How does a small helical protein grip a surface where greasy side chains lie among charged groups and exposed backbone? Covering the hydrocarbon is favorable, but every polar group stripped of water needs a new partner. That is the problem posed by our target, a PTS EIIB type-4 domain-containing protein from Thermoanaerobacteraceae.

The target sequence: MGIIFWRVDGRLIHGQIAIAWARLLNVDEIAVISDEVVNDEFQKNLLELAVPPGVKLTVCSVKKAKKLIEKEYFKGKRTMVVFKYIKEAVQLVKEGINIPSLNIGGVYYSEGKTQYNKALSLDENDIKDLKFLKEKGVELFYQVAPMNEKEPLTKYVSL

The starting minibinder, 77 residues long: MEFDPSSDYFEELLRRNLEEFALQRIADFPVVAERIVRAIRETGSSRNREELIEFLKESTEDFLRVMRALIKLMEEQ

Backbone model:
Amino acid sequence: MGIIFWRVDGRLIHGQIAIAWARLLNVDEIAVISDEVVNDEFQKNLLELAVPPGVKLTVCSVKKAKKLIEKEYFKGKRTMVVFKYIKEAVQLVKEGINIPSLNIGGVYYSEGKTQYNKALSLDENDIKDLKFLKEKGVELFYQVAPMNEKEPLTKYVSL
Amino acid sequence: MEFDPSSDYFEELLRRNLEEFALQRIADFPVVAERIVRAIRETGSSRNREELIEFLKESTEDFLRVMRALIKLMEEQ
Repeated sequence: MGIIFWRVDGRLIHGQIAIAWARLLNVDEIAVISDEVVNDEFQKNLLELAVPPGVKLTVCSVKKAKKLIEKEYFKGKRTMVVFKYIKEAVQLVKEGINIPSLNIGGVYYSEGKTQYNKALSLDENDIKDLKFLKEKGVELFYQVAPMNEKEPLTKYVSL
Repeated sequence: MEFDPSSDYFEELLRRNLEEFALQRIADFPVVAERIVRAIRETGSSRNREELIEFLKESTEDFLRVMRALIKLMEEQ
């Protein structure tokens, strides 16, 4: 109960793969934690369209997410957290939130990034952030969809 | 039991649950698709309209991937 799965997905739930995880894990709630998304009404509307029937959607900033976690808002639920960017997970960990294991599910190519696998493109800031998470004891694994093999992220990236 | 994606036992549970997952997607997709279509009709922005159409396309392609996986599972039984 509580937050049972933590994922980074640049497509959030747009590409429906995060929904696949949510249904497989039988979650009650998807919490999208992203400062960019919370301030973008169109992106929020897309999430509202994509959320499966019977699942609660919460969209909030990193700062708000810290408050919700500290107040045990997610206690008694099965919650999946989705970040848009790796840096948002780092921000929560810097705020003292424990993330035991983080699914690097989809970090997509954009100019300036190096592609390590189909859904794993990283720049130097991403690498710095992943090193920070690893040093803080966060398990990092690459698995795009539930049917894929779970792989330690270090299979692809030197950390 | 909490989900532990590193467990060999848990990977076997995932494989065994593909059919239930696919059936849940069959139940969900029509609702999601209808919402997207209504949003396309209601938007006044050509850029938002293009993005919503792309969203419908991606949602449909993902649904088909799940259905193809289900078909393979059924053929193996």

Every structure and binding effect described here is a computational prediction, with no measurement behind it. Each candidate makes a substitution in the binder and is compared with the baseline, the best design so far.

Problem: Binder Asp62, in helix 2, rests against target Gln16 and hydrogen-bonds to its backbone. Is p.Asp62Gln better, worse, or the same as the baseline for binding?

Solution: About the same, by prediction, and Asp62 stays. Glutamine still touches target Gln16 but gives up the hydrogen bond, while the binder shifts and its Phe55 leaves target His14. That bond appears dispensable in this setting.

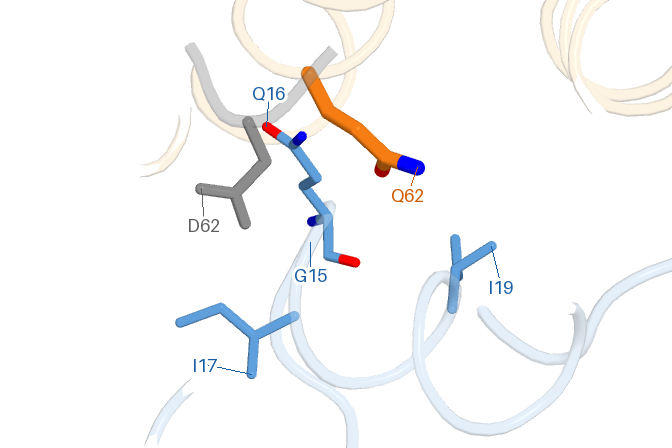
The p.Asp62Gln site, with the old side chain gray, the new one orange, and target Gly15, Gln16, Ile17 and Ile19 blue. Each close-up shows one of several predicted models, with close polar atoms joined by dashes; the text goes by what most predictions agree on, which may be fewer bonds.

Problem: Binder Asp28, in helix 1, forms a salt bridge with target Arg23 and touches target Pro53. Is p.Asp28Tyr likely to hurt the interaction?

Solution: Yes, it is predicted to hurt. The candidate has no reliable placement on the target, so its contacts are unknown. A bulky, neutral ring cannot replace a charge pair, which is the probable cost.

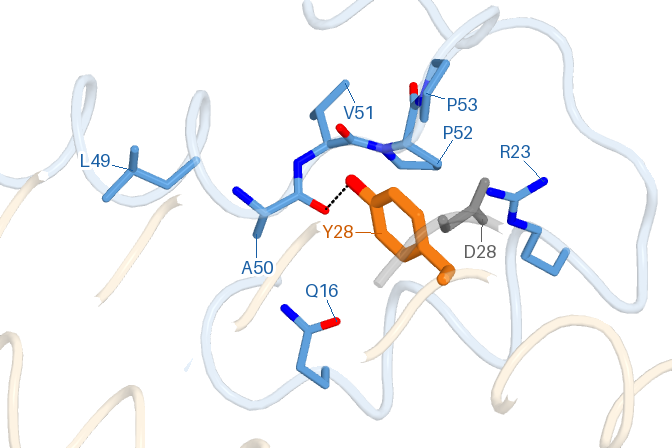
The p.Asp28Tyr site with target residues including Arg23 and Pro53.

Problem: Binder Arg35, in helix 1, lies against target Leu49 and hydrogen-bonds to the target backbone at Leu49 and Val51. Would p.Arg35Ile compromise the binder's hold?

Solution: Yes, the computed hold weakens, and no trustworthy arrangement emerges. Arginine offers hydrogen-bond donors at the end of a long arm. Isoleucine has neither the reach nor the donors, so it presumably leaves that backbone without a partner.

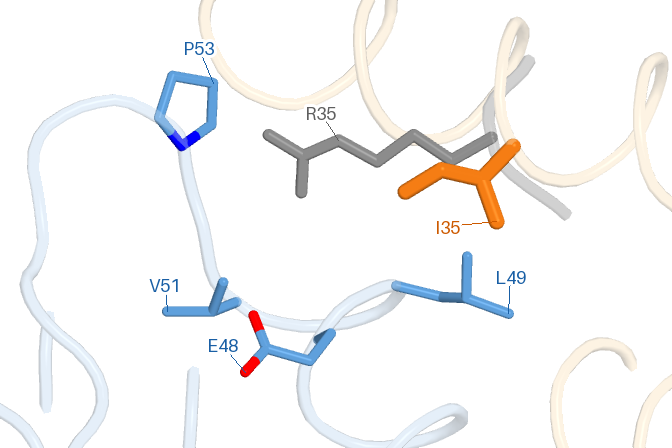
The p.Arg35Ile candidate laid onto the earlier pose, with target Glu48, Leu49, Val51 and Pro53.

Problem: Binder Phe3, in the N-terminal loop, has no lasting contact with the target. Does p.Phe3Ile improve binding, or is it a liability?

Solution: It is a predicted liability, and the binder's position becomes uncertain. The contacts do not explain why.

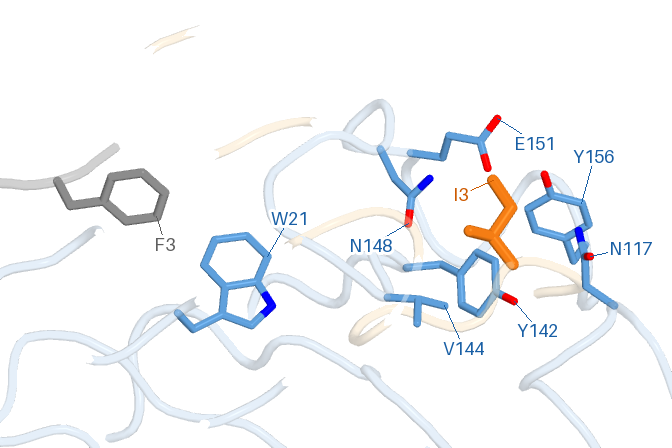
The p.Phe3Ile candidate laid onto the earlier pose, with target residues including Trp21, Tyr142 and Val144.

Problem: Binder Val32, in helix 1, only grazes target Leu49 and Ala50. Would you keep p.Val32Tyr or drop it?

Solution: Drop it; predicted binding suffers. No dependable complex is obtained. A light contact need not mean spare room, and tyrosine may be too large for the gap.

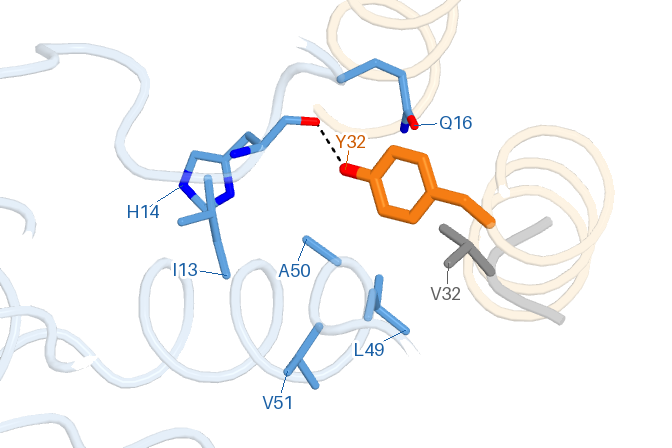
The p.Val32Tyr site with target residues including His14, Leu49 and Ala50.

Problem: Binder Leu52, in helix 2, sits against target Phe42. Does p.Leu52Glu bind better than the baseline, worse, or the same?

Solution: Far worse, in the prediction, with no settled binding geometry. A carboxylate pressed against a nonpolar ring would lose water without finding a countercharge, a likely source of the penalty.

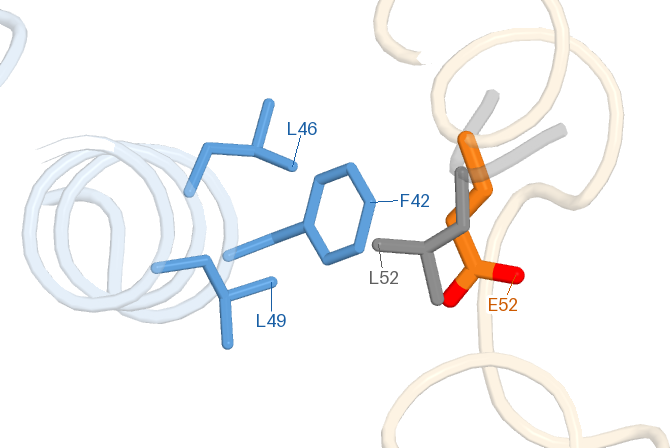
The p.Leu52Glu candidate laid onto the earlier pose, with target Phe42, Leu46 and Leu49.

Problem: Binder Phe55, in helix 2, contacts target His14, Leu46 and Ala50. Could you say whether p.Phe55Met is likely to hurt the interaction?

Solution: It is actually predicted to help a great deal, and Met55 enters the baseline. Methionine meets target His14, Leu49 and Ala50. Elsewhere, binder Phe10 reaches target Trp21, binder Leu14 reaches target Met147, and binder Arg25 trades its hydrogen bond to target Gln16 for contact with target Arg23. A flexible hydrophobic chain may fit this spot better than a rigid ring, letting helix 1 settle too.

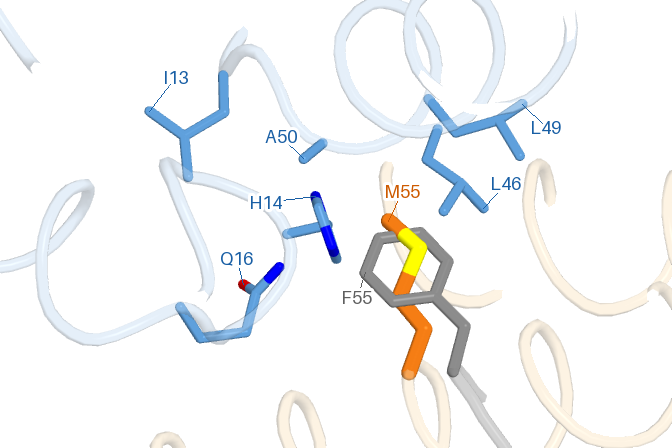
The p.Phe55Met site with target residues including His14, Leu46, Leu49 and Ala50.

Problem: Binder Leu52 now touches target Phe42 and Leu46. Would p.Leu52Phe compromise the hold?

Solution: Yes, the modelled hold is weaker, although phenylalanine keeps those neighbors and adds target Leu49. The contacts alone do not account for this. Perhaps the ring fits awkwardly; touching more residues does not guarantee a better fit.

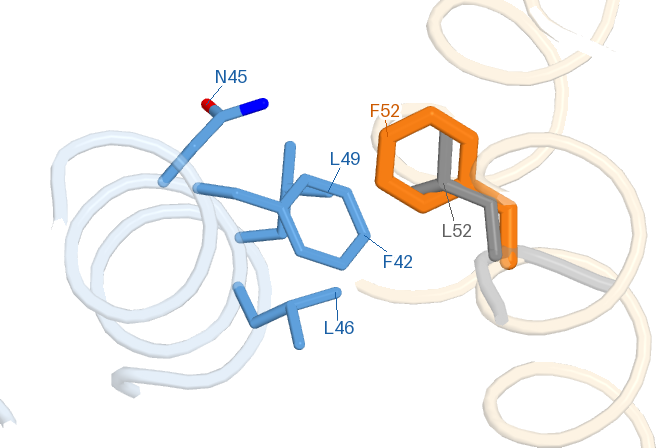
The p.Leu52Phe site with target Phe42, Asn45, Leu46 and Leu49.

Problem: Binder Leu14, in helix 1, nestles among target Leu24, Pro146 and Met147. Is p.Leu14Ile an improvement or a liability?

Solution: Neither; it is computed to be about neutral, so Leu14 stays. Isoleucine keeps the same partners, and binder Asp28 picks up target Pro53. This patch seems to accept either branching pattern.

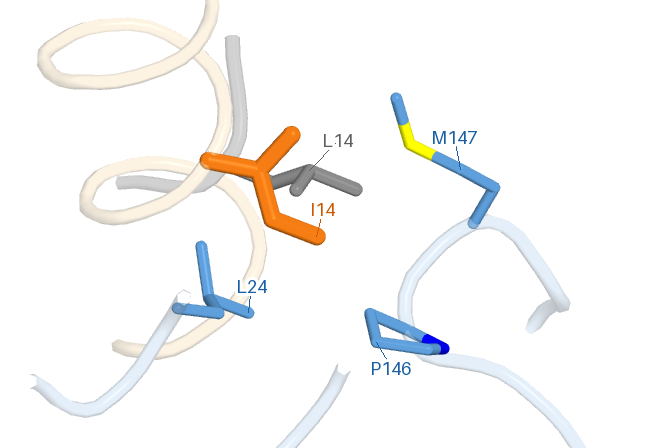
The p.Leu14Ile site with target Leu24, Pro146 and Met147.

Problem: In the current baseline, the binder's loop residue Phe3 leans on target Leu25. Would you keep p.Phe3Val or drop it?

Solution: Keep it; predicted binding improves, and Val3 joins Met55 in the baseline. Valine makes no persistent target contact, so its contacts offer no explanation. The similar isoleucine fares worse in the starting design, but side chain and background both differ between these tests, and we cannot tell which matters.

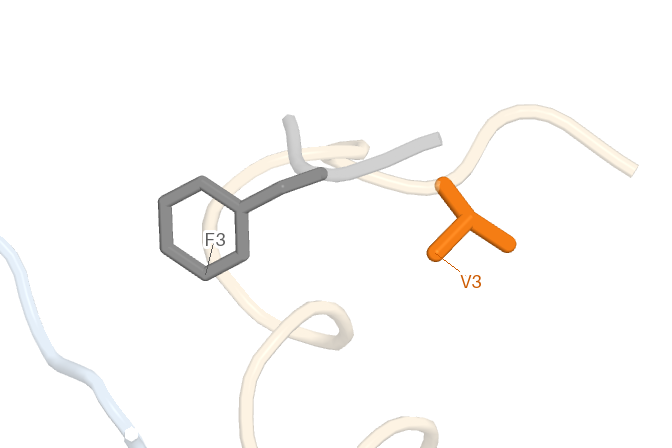
The p.Phe3Val site with the old binder laid onto the new pose and no target residue near enough to draw.

Problem: Binder Gln24, in helix 1, lies alongside target Arg23. Is p.Gln24Tyr better, worse, or the same for binding?

Solution: Far worse, by computation. Tyrosine still meets target Arg23, but the binder shifts. Its Arg25 gains a hydrogen bond to target Gln16, while its Phe10 loses target Phe5, Trp21 and Leu25. The ring may exact its price at a distance, by unseating a hydrophobic anchor.

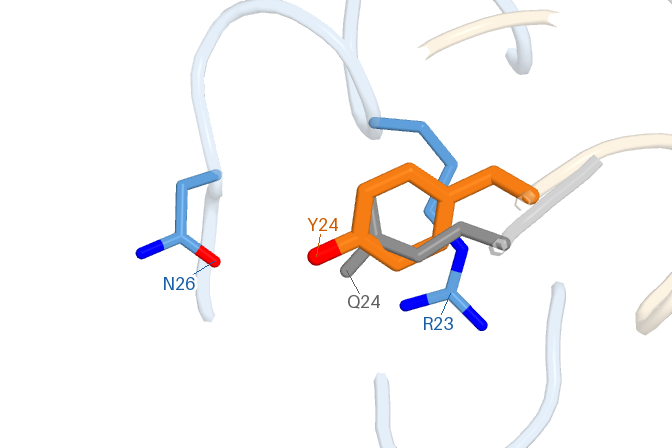
The p.Gln24Tyr site with target Arg23 and Asn26.

Problem: Return to binder Leu52, still against target Phe42 and Leu46. Is p.Leu52Ile likely to hurt the interaction?

Solution: Yes, and the predicted harm is large. Isoleucine retains only target Phe42. Binder Phe10 loses target Phe5 and Phe141, though binder Asp28 gains target Pro53. Isoleucine branches closer to the backbone, which probably spoils the fit. With glutamate and phenylalanine also disfavored, this position seems to need leucine's shape as well as its greasiness.

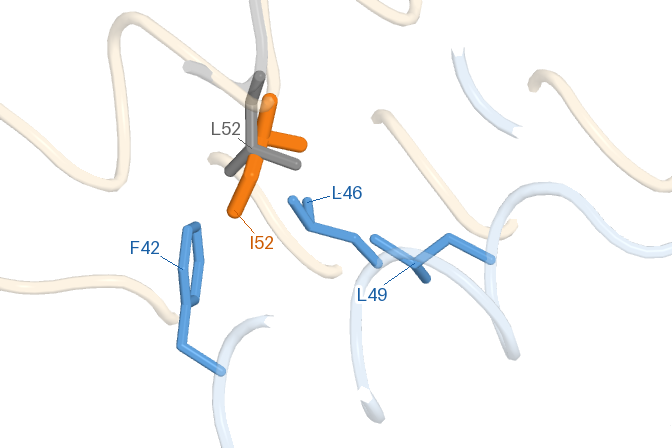
The p.Leu52Ile site with target Phe42, Leu46 and Leu49.

Problem: Binder Ser59, in helix 2, is tucked against target Gln16. Would p.Ser59Glu compromise the hold?

Solution: Yes, severely, according to the prediction. Glutamate hydrogen-bonds to the backbone of target Gly15, and binder Leu14, Leu18 and Asp28 gain target Pro146, Met147 and Pro53, respectively. However, binder Phe10, Leu13 and Arg25 lose target Phe141, Leu24 and Ile19, respectively. Fitting a long, charged group into serine's space plausibly costs more than the new bond repays.

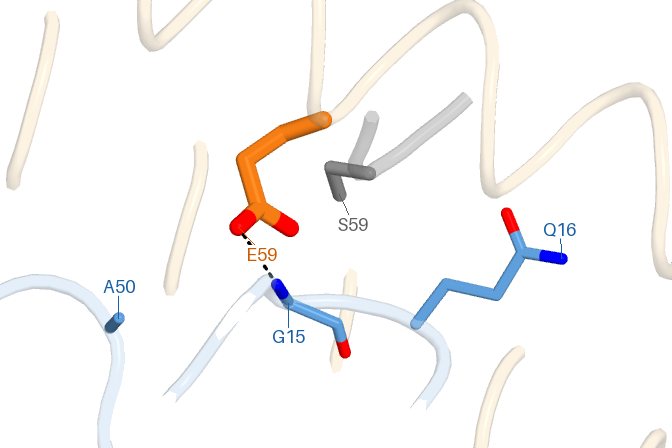
The p.Ser59Glu site with target Gly15, Gln16 and Ala50.

Problem: Binder Arg25, in helix 1, stretches across target Ile19, Ala20 and Arg23. Does p.Arg25Lys improve binding, or is it a liability?

Solution: It is a liability in the model. Lysine only brushes target Gln16 and Ile19. Binder Asp28 gains target Pro53, but binder Phe10 loses target Phe141, binder Phe21 loses target Leu24, and the salt bridge from binder Glu51 to target Arg11 breaks. Lysine keeps a positive charge near target Arg23 while giving up arginine's close contact, probably a poor exchange.

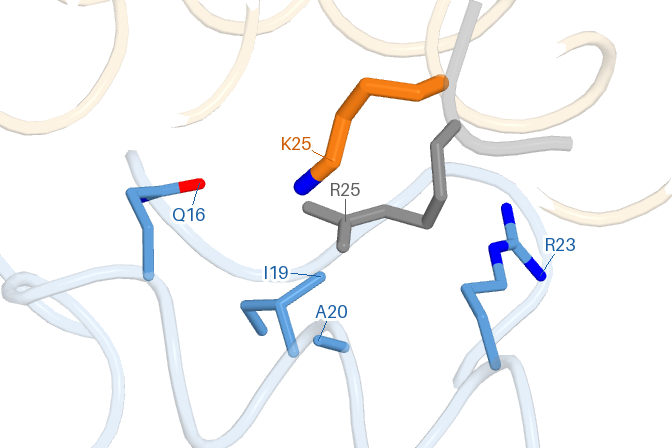
The p.Arg25Lys site with target Gln16, Ile19, Ala20 and Arg23.

Problem: Binder Asn48, in helix 2, touches target Phe42. Would you keep p.Asn48Met or drop it?

Solution: Drop it; binding is expected to suffer. Methionine reaches target Phe42 and Leu46, binder Arg47 also meets target Phe42, and binder Asp28 gains target Pro53. Yet binder Leu52 loses target Phe42, while target Leu49 loses its contact with binder Met55 and its backbone hydrogen bond with binder Arg35. The longer chain seems to displace neighbors that use this surface better.

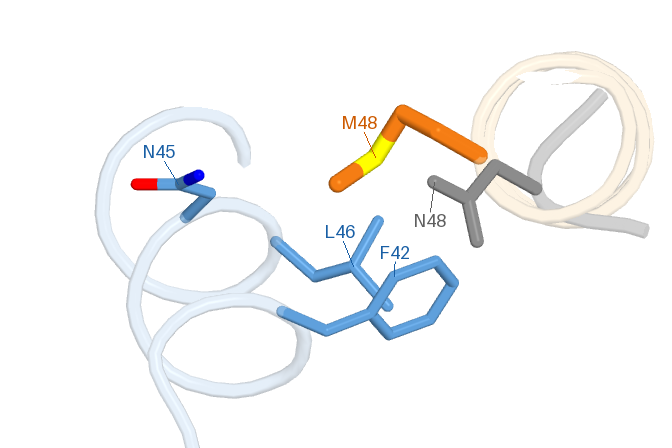
The p.Asn48Met site with target Phe42, Asn45 and Leu46.

Problem: Consider binder Gln24 again, beside target Arg23. Is p.Gln24Trp better, worse, or the same as the baseline?

Solution: Worse, as modelled. Tryptophan keeps that contact, but the binder moves. Binder Arg25 hydrogen-bonds to target Gln16 and binder Asp28 meets target Pro53, while binder Phe10 parts from target Phe5, Leu25 and Phe141. The parallel with tyrosine suggests that large rings here disturb the seating of helix 1.

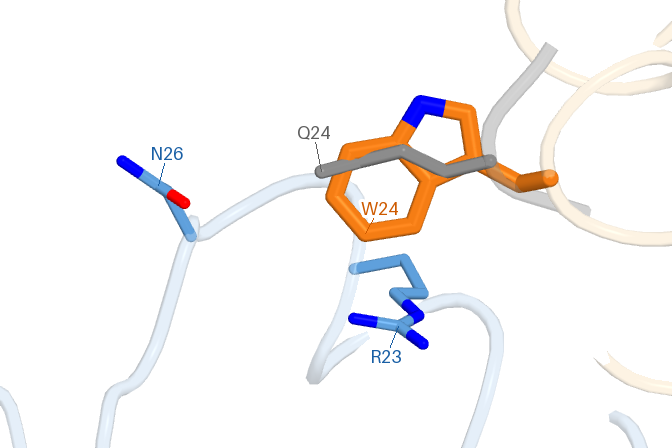
The p.Gln24Trp site with target Arg23 and Asn26.

Problem: Binder Arg25 still spans target Ile19, Ala20 and Arg23. Is p.Arg25Gln likely to hurt the interaction?

Solution: No, it is predicted to help greatly, and Gln25 enters the baseline. Glutamine itself touches only target Ala20. Binder Phe29 now meets target Gln16, binder Ser59 hydrogen-bonds to that same residue, and binder Glu51 exchanges its salt bridge with target Arg11 for a hydrogen bond to target Gln43. Binder Ala39 and Met55 both lose target Leu49. Since lysine fares worse, a reasonable inference is that a shorter, neutral chain relieves repulsion from target Arg23 and lets the helices resettle.

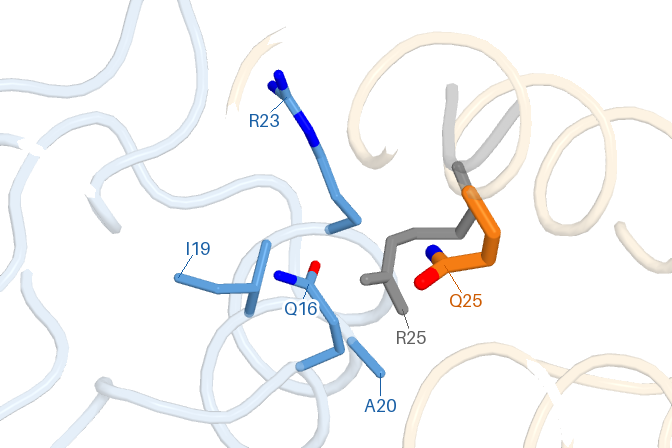
The p.Arg25Gln site with target Gln16, Ile19, Ala20 and Arg23.

The best design overall carries p.Phe3Val, p.Arg25Gln and p.Phe55Met. It is predicted to bind far better than the start, and its interface is modelled with confidence.

Its sequence: MEVDPSSDYFEELLRRNLEEFALQQIADFPVVAERIVRAIRETGSSRNREELIEMLKESTEDFLRVMRALIKLMEEQ

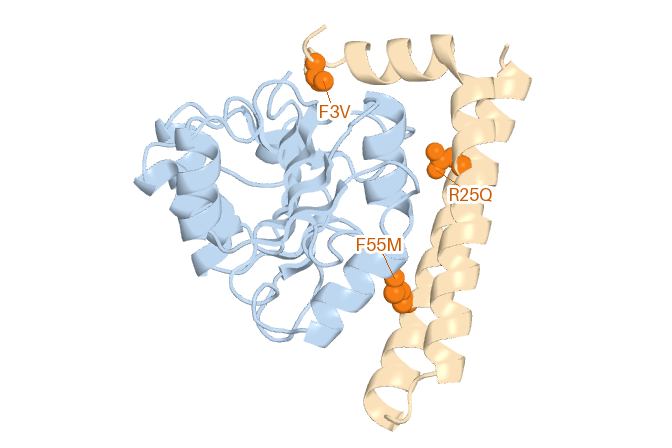
The whole final complex, with the target pale blue, the binder pale orange, and side chains that differ from the start as orange spheres.

What, then, does this target want? The predictions favor well-fitted hydrophobic groups at both ends of the site. At one end, binder Phe10 sits among target Phe5, Trp21, Leu25 and Phe141, while binder Leu13, Leu14 and Phe21 cover target Leu24. Binder position 14 accepts leucine or isoleucine; the importance of binder Phe10 is inferred, since it is never substituted. At the other end, they favor leucine at binder position 52, against target Phe42 and Leu46, and flexible methionine at position 55, against target His14, Leu46 and Ala50.

Among the binder's polar residues, they favor Asp28 to pair with target Arg23, Arg35 to reach the target backbone, neutral Gln25 in place of a positive charge, and small Ser59 beside target Gln16. Binder Val3 is favored for reasons that remain unclear.

On the binder, the predictions discourage large rings at positions 24, 28 and 32, isoleucine at 35, glutamate at 59, methionine at 48, and every replacement tried at 52. They also caution against trusting an added contact before checking what the rest of the interface gives up for it.